The target is zebrafish 8-oxo-dGDP phosphatase NUDT18: MDSQSSILEENLEKILRGEGLEFDSVAEQVDPVTLRKNVCYIVGAVIFNSKEEVLMVQEAKRECYGRWYLPAGRMEECESILEALQREVREEAGIDCQPITLLLVQEQGPRWVRFIFLAEETGGSLKTTAEADDESLQAHWWDRKSPLPLRAHDILSLIDAGLKYRRNPWFPVTQPVDFPCHVVCQRLFLTFISSRADADDRLWLLMSNNNTSHHPRLPIVVSFRTYISKAVSKLIEDCMPSSYISVHIRGILGVQHNGRIPGKTDGICFNTLVLLENTEEGAEIGSPPSLETDCYRWQEVTNQGLKAKIIERIKDGSVLPFQSL

The starting nanobody, numbered sequentially along its chain: QVQLQESGGGLVQAGGSLRLSCTTSGRTFSSYAFSWFRQAPGEEREFVGAISWSGGSTDYADSVKGRFTISRDNAKNTFYLQMNSLKTEDTAVYYCAAGSSPDYLSEYWDELTAYDYWGQGTQVTVSS

The predicted pose of the binder on its target:
């Protein structure tokens, strides 16, 4: 086992644990994104008290005045995602919080991303009507049963996701990590599994050939005009156009963002788990699809411990959901 | 590769109706949103309308709202533009387009850069 194989395996382990990697350069033909100019990031919190009531805020905005919603708001310049969450909860509800895990990432193309967190109350006190301002009118704990005029009903599924996580926490917890990124992109943990009746499964990962680094790297696909989730399909169309392939995006293993330098580090890198399946009935499943480019190569994962971890994540689905709205 | 082919264009009198078709092919066809654009001589390409991948949402330019209807037939890999109450200002080359436009981001459906695949266009001429 050479030093490059050890580095790759350690990097794969980091990603599986929800940690980050230094963001490698992409083709510099893609301009950096800029918060508040061409991307908008939203944070939202699901917070329960000891009675399993959920923290709600009453909207002050003209279009939804007096309606209720989760604490949520836009990220501001120079904030981390977690800092934005804590600031929004404090401003809208008067509550200090500690994020526990991401529950869901939602997207409407590269210009709009929403991060939904499960968090716990750590201090502060509920905002009252005497403290009403442009951020919110007040905050209450909602029993989830009493009639409450909601701004929108999309939050019901988000609250339910929080309840499900509390009942069956997935591990590792998934939180954004502090790594700079200049574009909205996905680092692809793109897999193919070959099964044989008389042998163990074989696992391949798609690797990038075109890097100036001393070690192998996972592919990065950039989203600049389309749904973030659709960038994977485009890569498959470009690399494997002759193959009958079904693409299954399993979910997100991690989120990388820094935000420290406006217009330079406002991007997000999602570490995305993808499974390819051969859709041709009766085809032999011995090798991964042929690549019609030299930009990528298939790398077999021969470390048995690492292979088992990856296959478990694919089959058991213990990954952060990524939802295109 | 997604390939698009328009058909159904032609000459029609004002007040008349015409139905355009766009036939699509490709391995990931079901993943794309669809739109119609048009371009009159000397003008920029103009958004006409769009339909979501699921078929559950549509949007139209104000100039055609109430007169034009977009629909799709997944069994035939085809989507349609039904044009009623045609006016002389509807005279243009009509293009179908496909891409990964988000259903929820209808504010981007009118941008040319939202679409990766385009047909070659079909001429519609509305005479008085």

All structures and outcomes here are computed predictions, and none has been checked at the bench.

The first variant changes the binder's CDR3, with S to A at position 106 and A to V at position 114. In the model, it sticks to the target just as poorly as the start. Neither design docks convincingly, so there are no contacts to compare, but both mutations carry forward as the current lead.

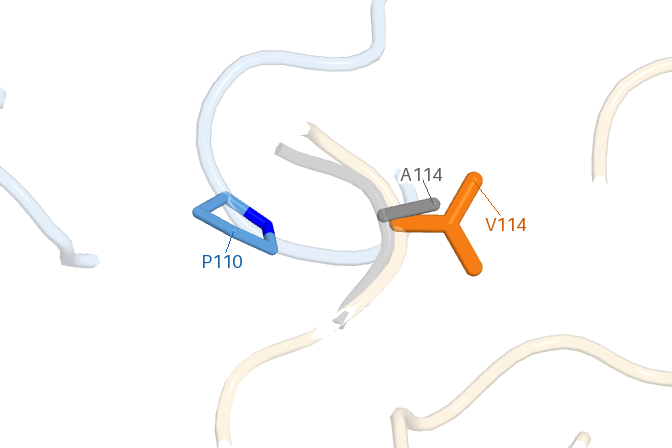
A to V at position 114 near target P110, with the old binder overlaid on the new pose (old side chain gray, new orange, target residues blue). These views use one predicted model apiece and draw its polar contacts as dashes; only those that persist from model to model count as bonds in the text.

Next come Y to I at position 108 and T to M at position 113, also in CDR3. The pair looks binding-neutral in the prediction. With these two nonpolar side chains, the binder still has no reliable placement, and the lead stays.

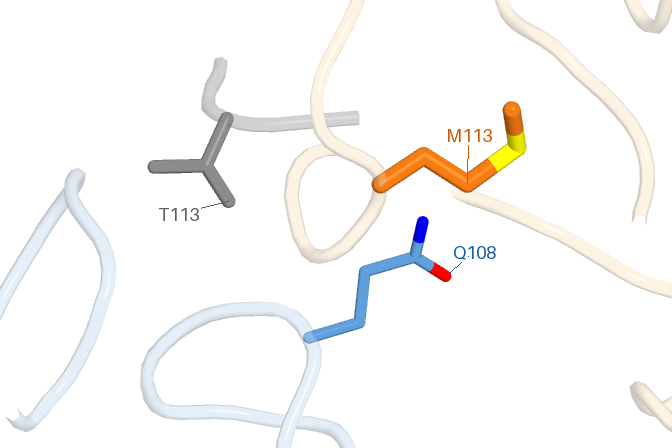
T to M at position 113 near target Q108, with the old binder overlaid on the new pose.

Introducing S to L at position 101, A back to S at position 106 and V to S at position 114 raises predicted binding. A credible pose appears, with binder L101 resting against target Q108 and W112. Binder S114 only grazes W112, and S106 makes no lasting contact. Leucine offers more nonpolar surface to a tryptophan ring than serine does, which may explain the gain, though no mutation is isolated here. This becomes the current lead.

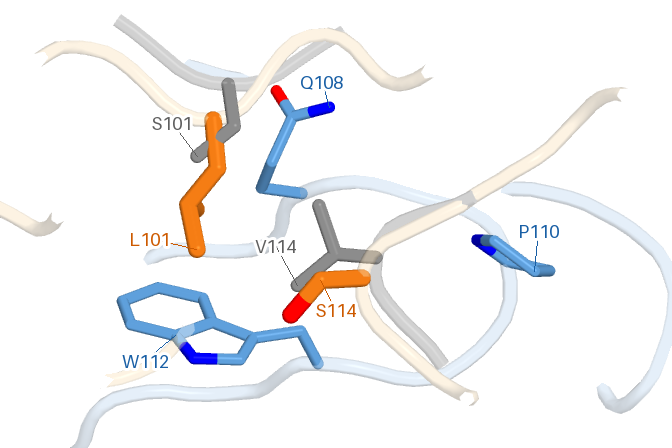
S to L at position 101 and V to S at position 114, with target Q108, P110 and W112.

With G to S at position 49, K to R at position 87 and T to A at position 88, the current lead remains the better predicted binder. None of these framework residues has a steady hold on the target in the lead, yet the variant loses its defined pose. The contacts don't explain why.

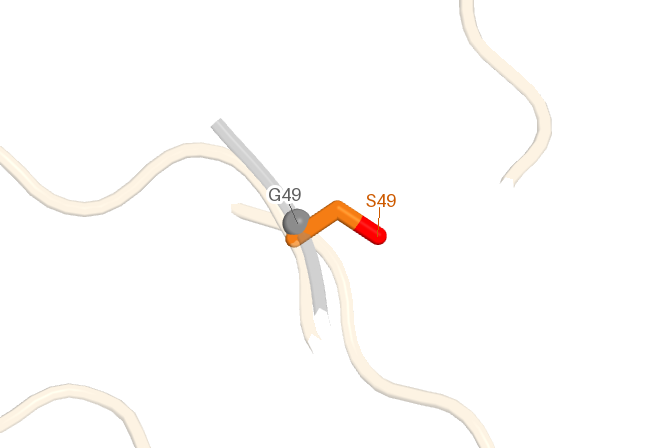
G to S at position 49, with no target residue close enough to draw.

After L to S at position 101, Y to F at position 108 and S to M at position 114, computed affinity is lower. In the lead, binder L101 lies against target Q108 and W112, binder Y108 against target I42, R74 and W112, and binder S114 skims W112. The variant no longer docks reliably and is dropped. Altering three neighbors of the same tryptophan may disrupt the fit around it.

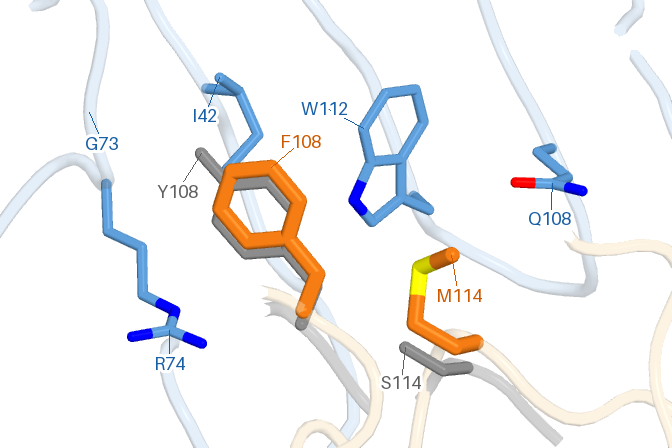
Y to F at position 108 and S to M at position 114, with target I42, G73, R74, Q108 and W112.

For L to S at position 101 with S to L at position 114, predicted binding is roughly steady. The pose becomes uncertain, however, so nothing shows what replaces the packing on target Q108 and W112. Leucine at 114 might offset its loss at 101, or L101 may matter less than its contacts suggest. The lead is kept.

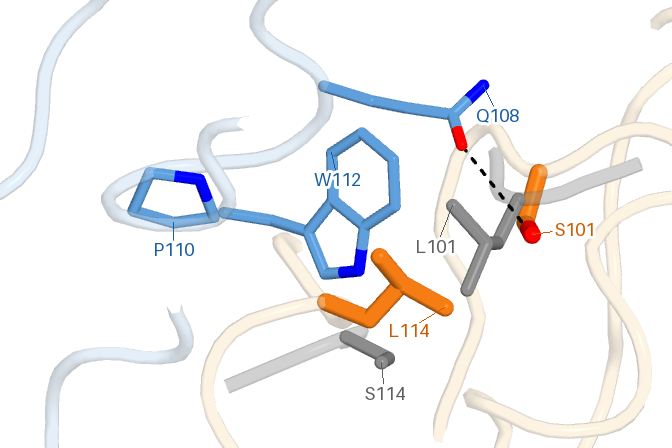
L to S at position 101 and S to L at position 114, with target Q108, P110 and W112.

Changing L to T at position 101 and S to Y at position 106 makes the modelled binder less sticky. Threonine is shorter and more polar than the leucine that meets target Q108 and W112, while tyrosine adds bulk where serine has no steady partner. Either could be why no dependable pose emerges, and neither is retained.

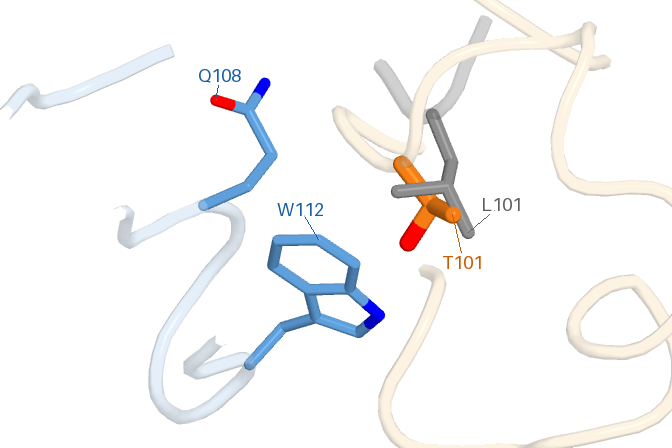
L to T at position 101, with target Q108 and W112.

Pairing L to T at position 101 with L to Y at position 112 seems to hurt predicted binding. Binder L112 only brushes target K37 in the lead, and the variant has no trustworthy pose. T101 is common to this setback and the previous one, making it a suspect, but it isn't tested alone. The lead stands.

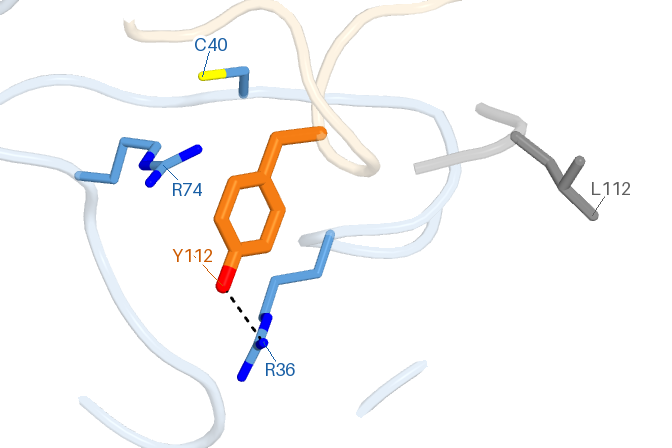
L to Y at position 112 near target R36, C40 and R74, with the old binder overlaid on the new pose.

Introducing S to R at position 100 and Y to W at position 104 raises predicted binding by a large margin. Binder S100 hydrogen-bonds to target Q108, whereas the longer R100 lies against Q108 and reaches target Y227 for a hydrogen bond. Binder Y104 sits on target A152 and D154, whereas W104 fits against target I42, R114, D154 and L325 and keeps the backbone hydrogen bond to target R151. The larger indole plausibly suits this mix of aliphatic and charged groups.

The pose also shifts. Binder D59 gains packing on target E63, as do binder P102 and L105 on target Q108. Binder K65 moves away from the like charge of target R62, while target R74 loses a backbone hydrogen bond with binder E107 and a salt bridge with binder D110. The two mutations share the credit, and both enter the current lead.

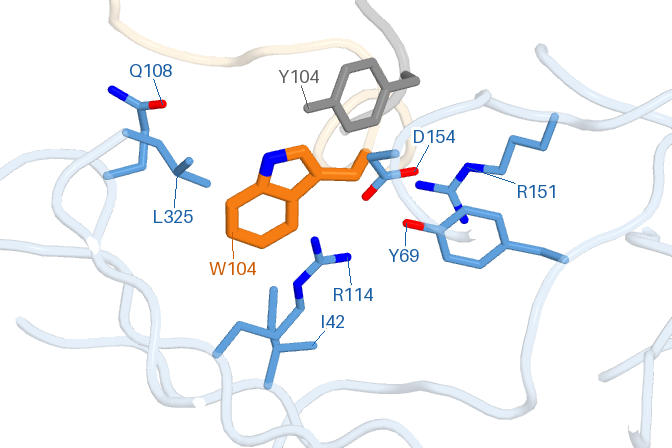
Y to W at position 104, with target I42, Y69, Q108, R114, R151, D154 and L325.

With E to Y at position 107 and Y to F at position 115, the current lead stays ahead in predicted binding. Binder E107 has a salt bridge with target R151 and a backbone hydrogen bond to target E63. Neutral Y107 instead leans on target K61, C64 and R151, with a backbone hydrogen bond to K61. Either ring at position 115 only skims target R111. The pose moves, taking binder R100 off target Q108 and Y227, and binder L101 off target W112. Together, the losses may outweigh gains such as a salt bridge from binder E44 to target K37.

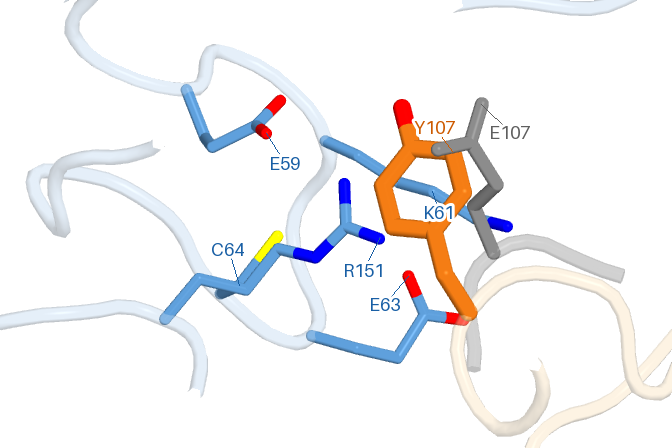
E to Y at position 107, with target E59, K61, E63, C64 and R151.

After F to M at position 34, in CDR1, computed affinity is about the same. Neither side chain engages the target consistently. Binder R100 loses its packing on target Q108 and binder L101 on target W112, suggesting that these contacts are not decisive. The mutation is left behind.

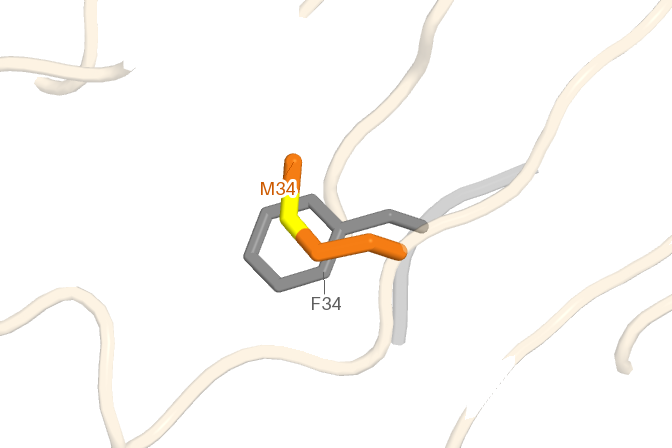
F to M at position 34, with no target residue close enough to draw.

For L to I at position 105 with E to Y at position 107, predicted binding is lower. Isoleucine keeps leucine's contacts with target Q108 and W112, while tyrosine again trades the salt bridge with target R151 for packing. Target R62 also changes partners, losing its salt bridge with binder D59 and backbone hydrogen bond with binder Y60. It pairs with binder D62 but comes near the positive binder K65. Poorer charge pairing is a plausible cause, and the lead is unchanged.

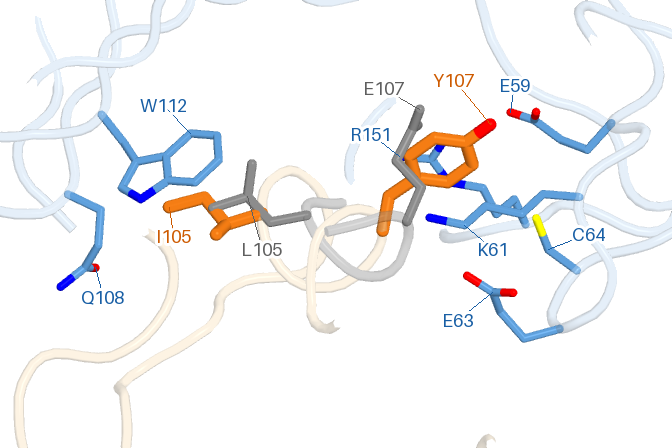
E to Y at position 107 and L to I at position 105, with target E59, K61, E63, C64, Q108, W112 and R151.

Changing W to T at position 104 and S to K at position 106 makes the modelled binder far less sticky. No convincing pose survives, and the variant is discarded. Threonine probably cannot span target I42, R114, D154 and L325 as tryptophan does. Lysine may contribute too, since it puts a positive charge where serine lightly touches target E63 and R151.

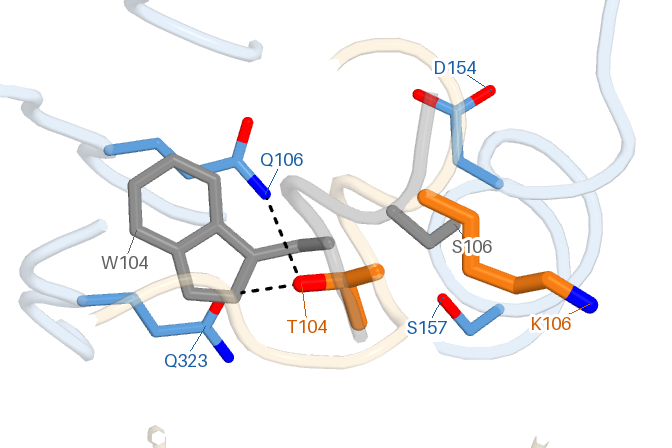
W to T at position 104 and S to K at position 106 near target Q106, D154, S157 and Q323, with the old binder overlaid on the new pose.

Combining S to A at position 106, E to Y at position 107 and T to I at position 113 looks about binding-neutral in the prediction. Binder A106 gives up serine's faint contacts, and Y107 again settles on target K61, C64 and R151 without a salt bridge. Binder I113 keeps threonine's backbone hydrogen bond to target R111 and adds packing on target N38, V39, C40, R111 and W112. As the pose shifts, binder W104 gains packing on target Q106 and E107 but loses its hydrogen bond to target R151, and binder R100 loses its bond to target Y227. New packing may balance the lost polar contacts. The lead is retained.

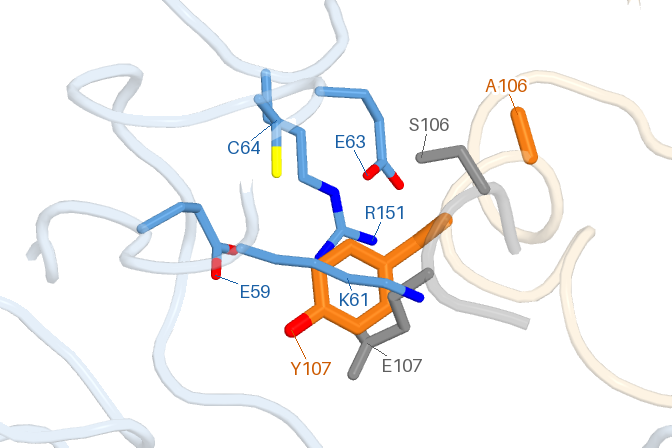
E to Y at position 107 and S to A at position 106, with target E59, K61, E63, C64 and R151.

The best design overall differs from the start by S to R at position 100, S to L at position 101, Y to W at position 104 and A to S at position 114. It is predicted to bind far better, with moderate confidence in the interface.

Its sequence: QVQLQESGGGLVQAGGSLRLSCTTSGRTFSSYAFSWFRQAPGEEREFVGAISWSGGSTDYADSVKGRFTISRDNAKNTFYLQMNSLKTEDTAVYYCAAGRLPDWLSEYWDELTSYDYWGQGTQVTVSS

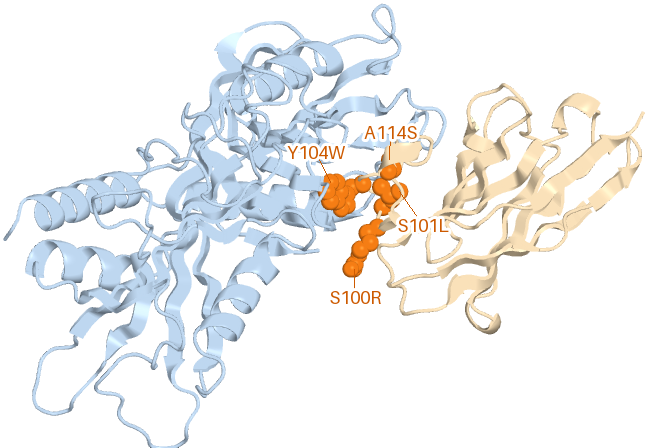
The final complex, with the target pale blue, the binder pale orange and side chains that differ from the start as orange spheres.

Against this target, the predictions favor an interface carried mostly by CDR3. The strongest evidence is for a large aromatic at 104 together with a long hydrogen-bond donor at 100, here W and R. Nonpolar binder residues L101, P102 and L105, along with the ring of Y108, cover the patch around target Q108 and W112.

The models also favor acidic side chains facing the target's arginines: binder D59 and D110 pair with target R62, binder E107 with target R151, binder E111 with target R74, and binder D116 with target R111. Of these, only position 107 is varied, and no variant with tyrosine there improves predicted binding.

The predictions argue against threonine at 101 or 104, tyrosine or lysine at 106, and assuming that framework changes are harmless. Each of those warnings comes from combined mutations, so it applies most firmly to the combinations tried.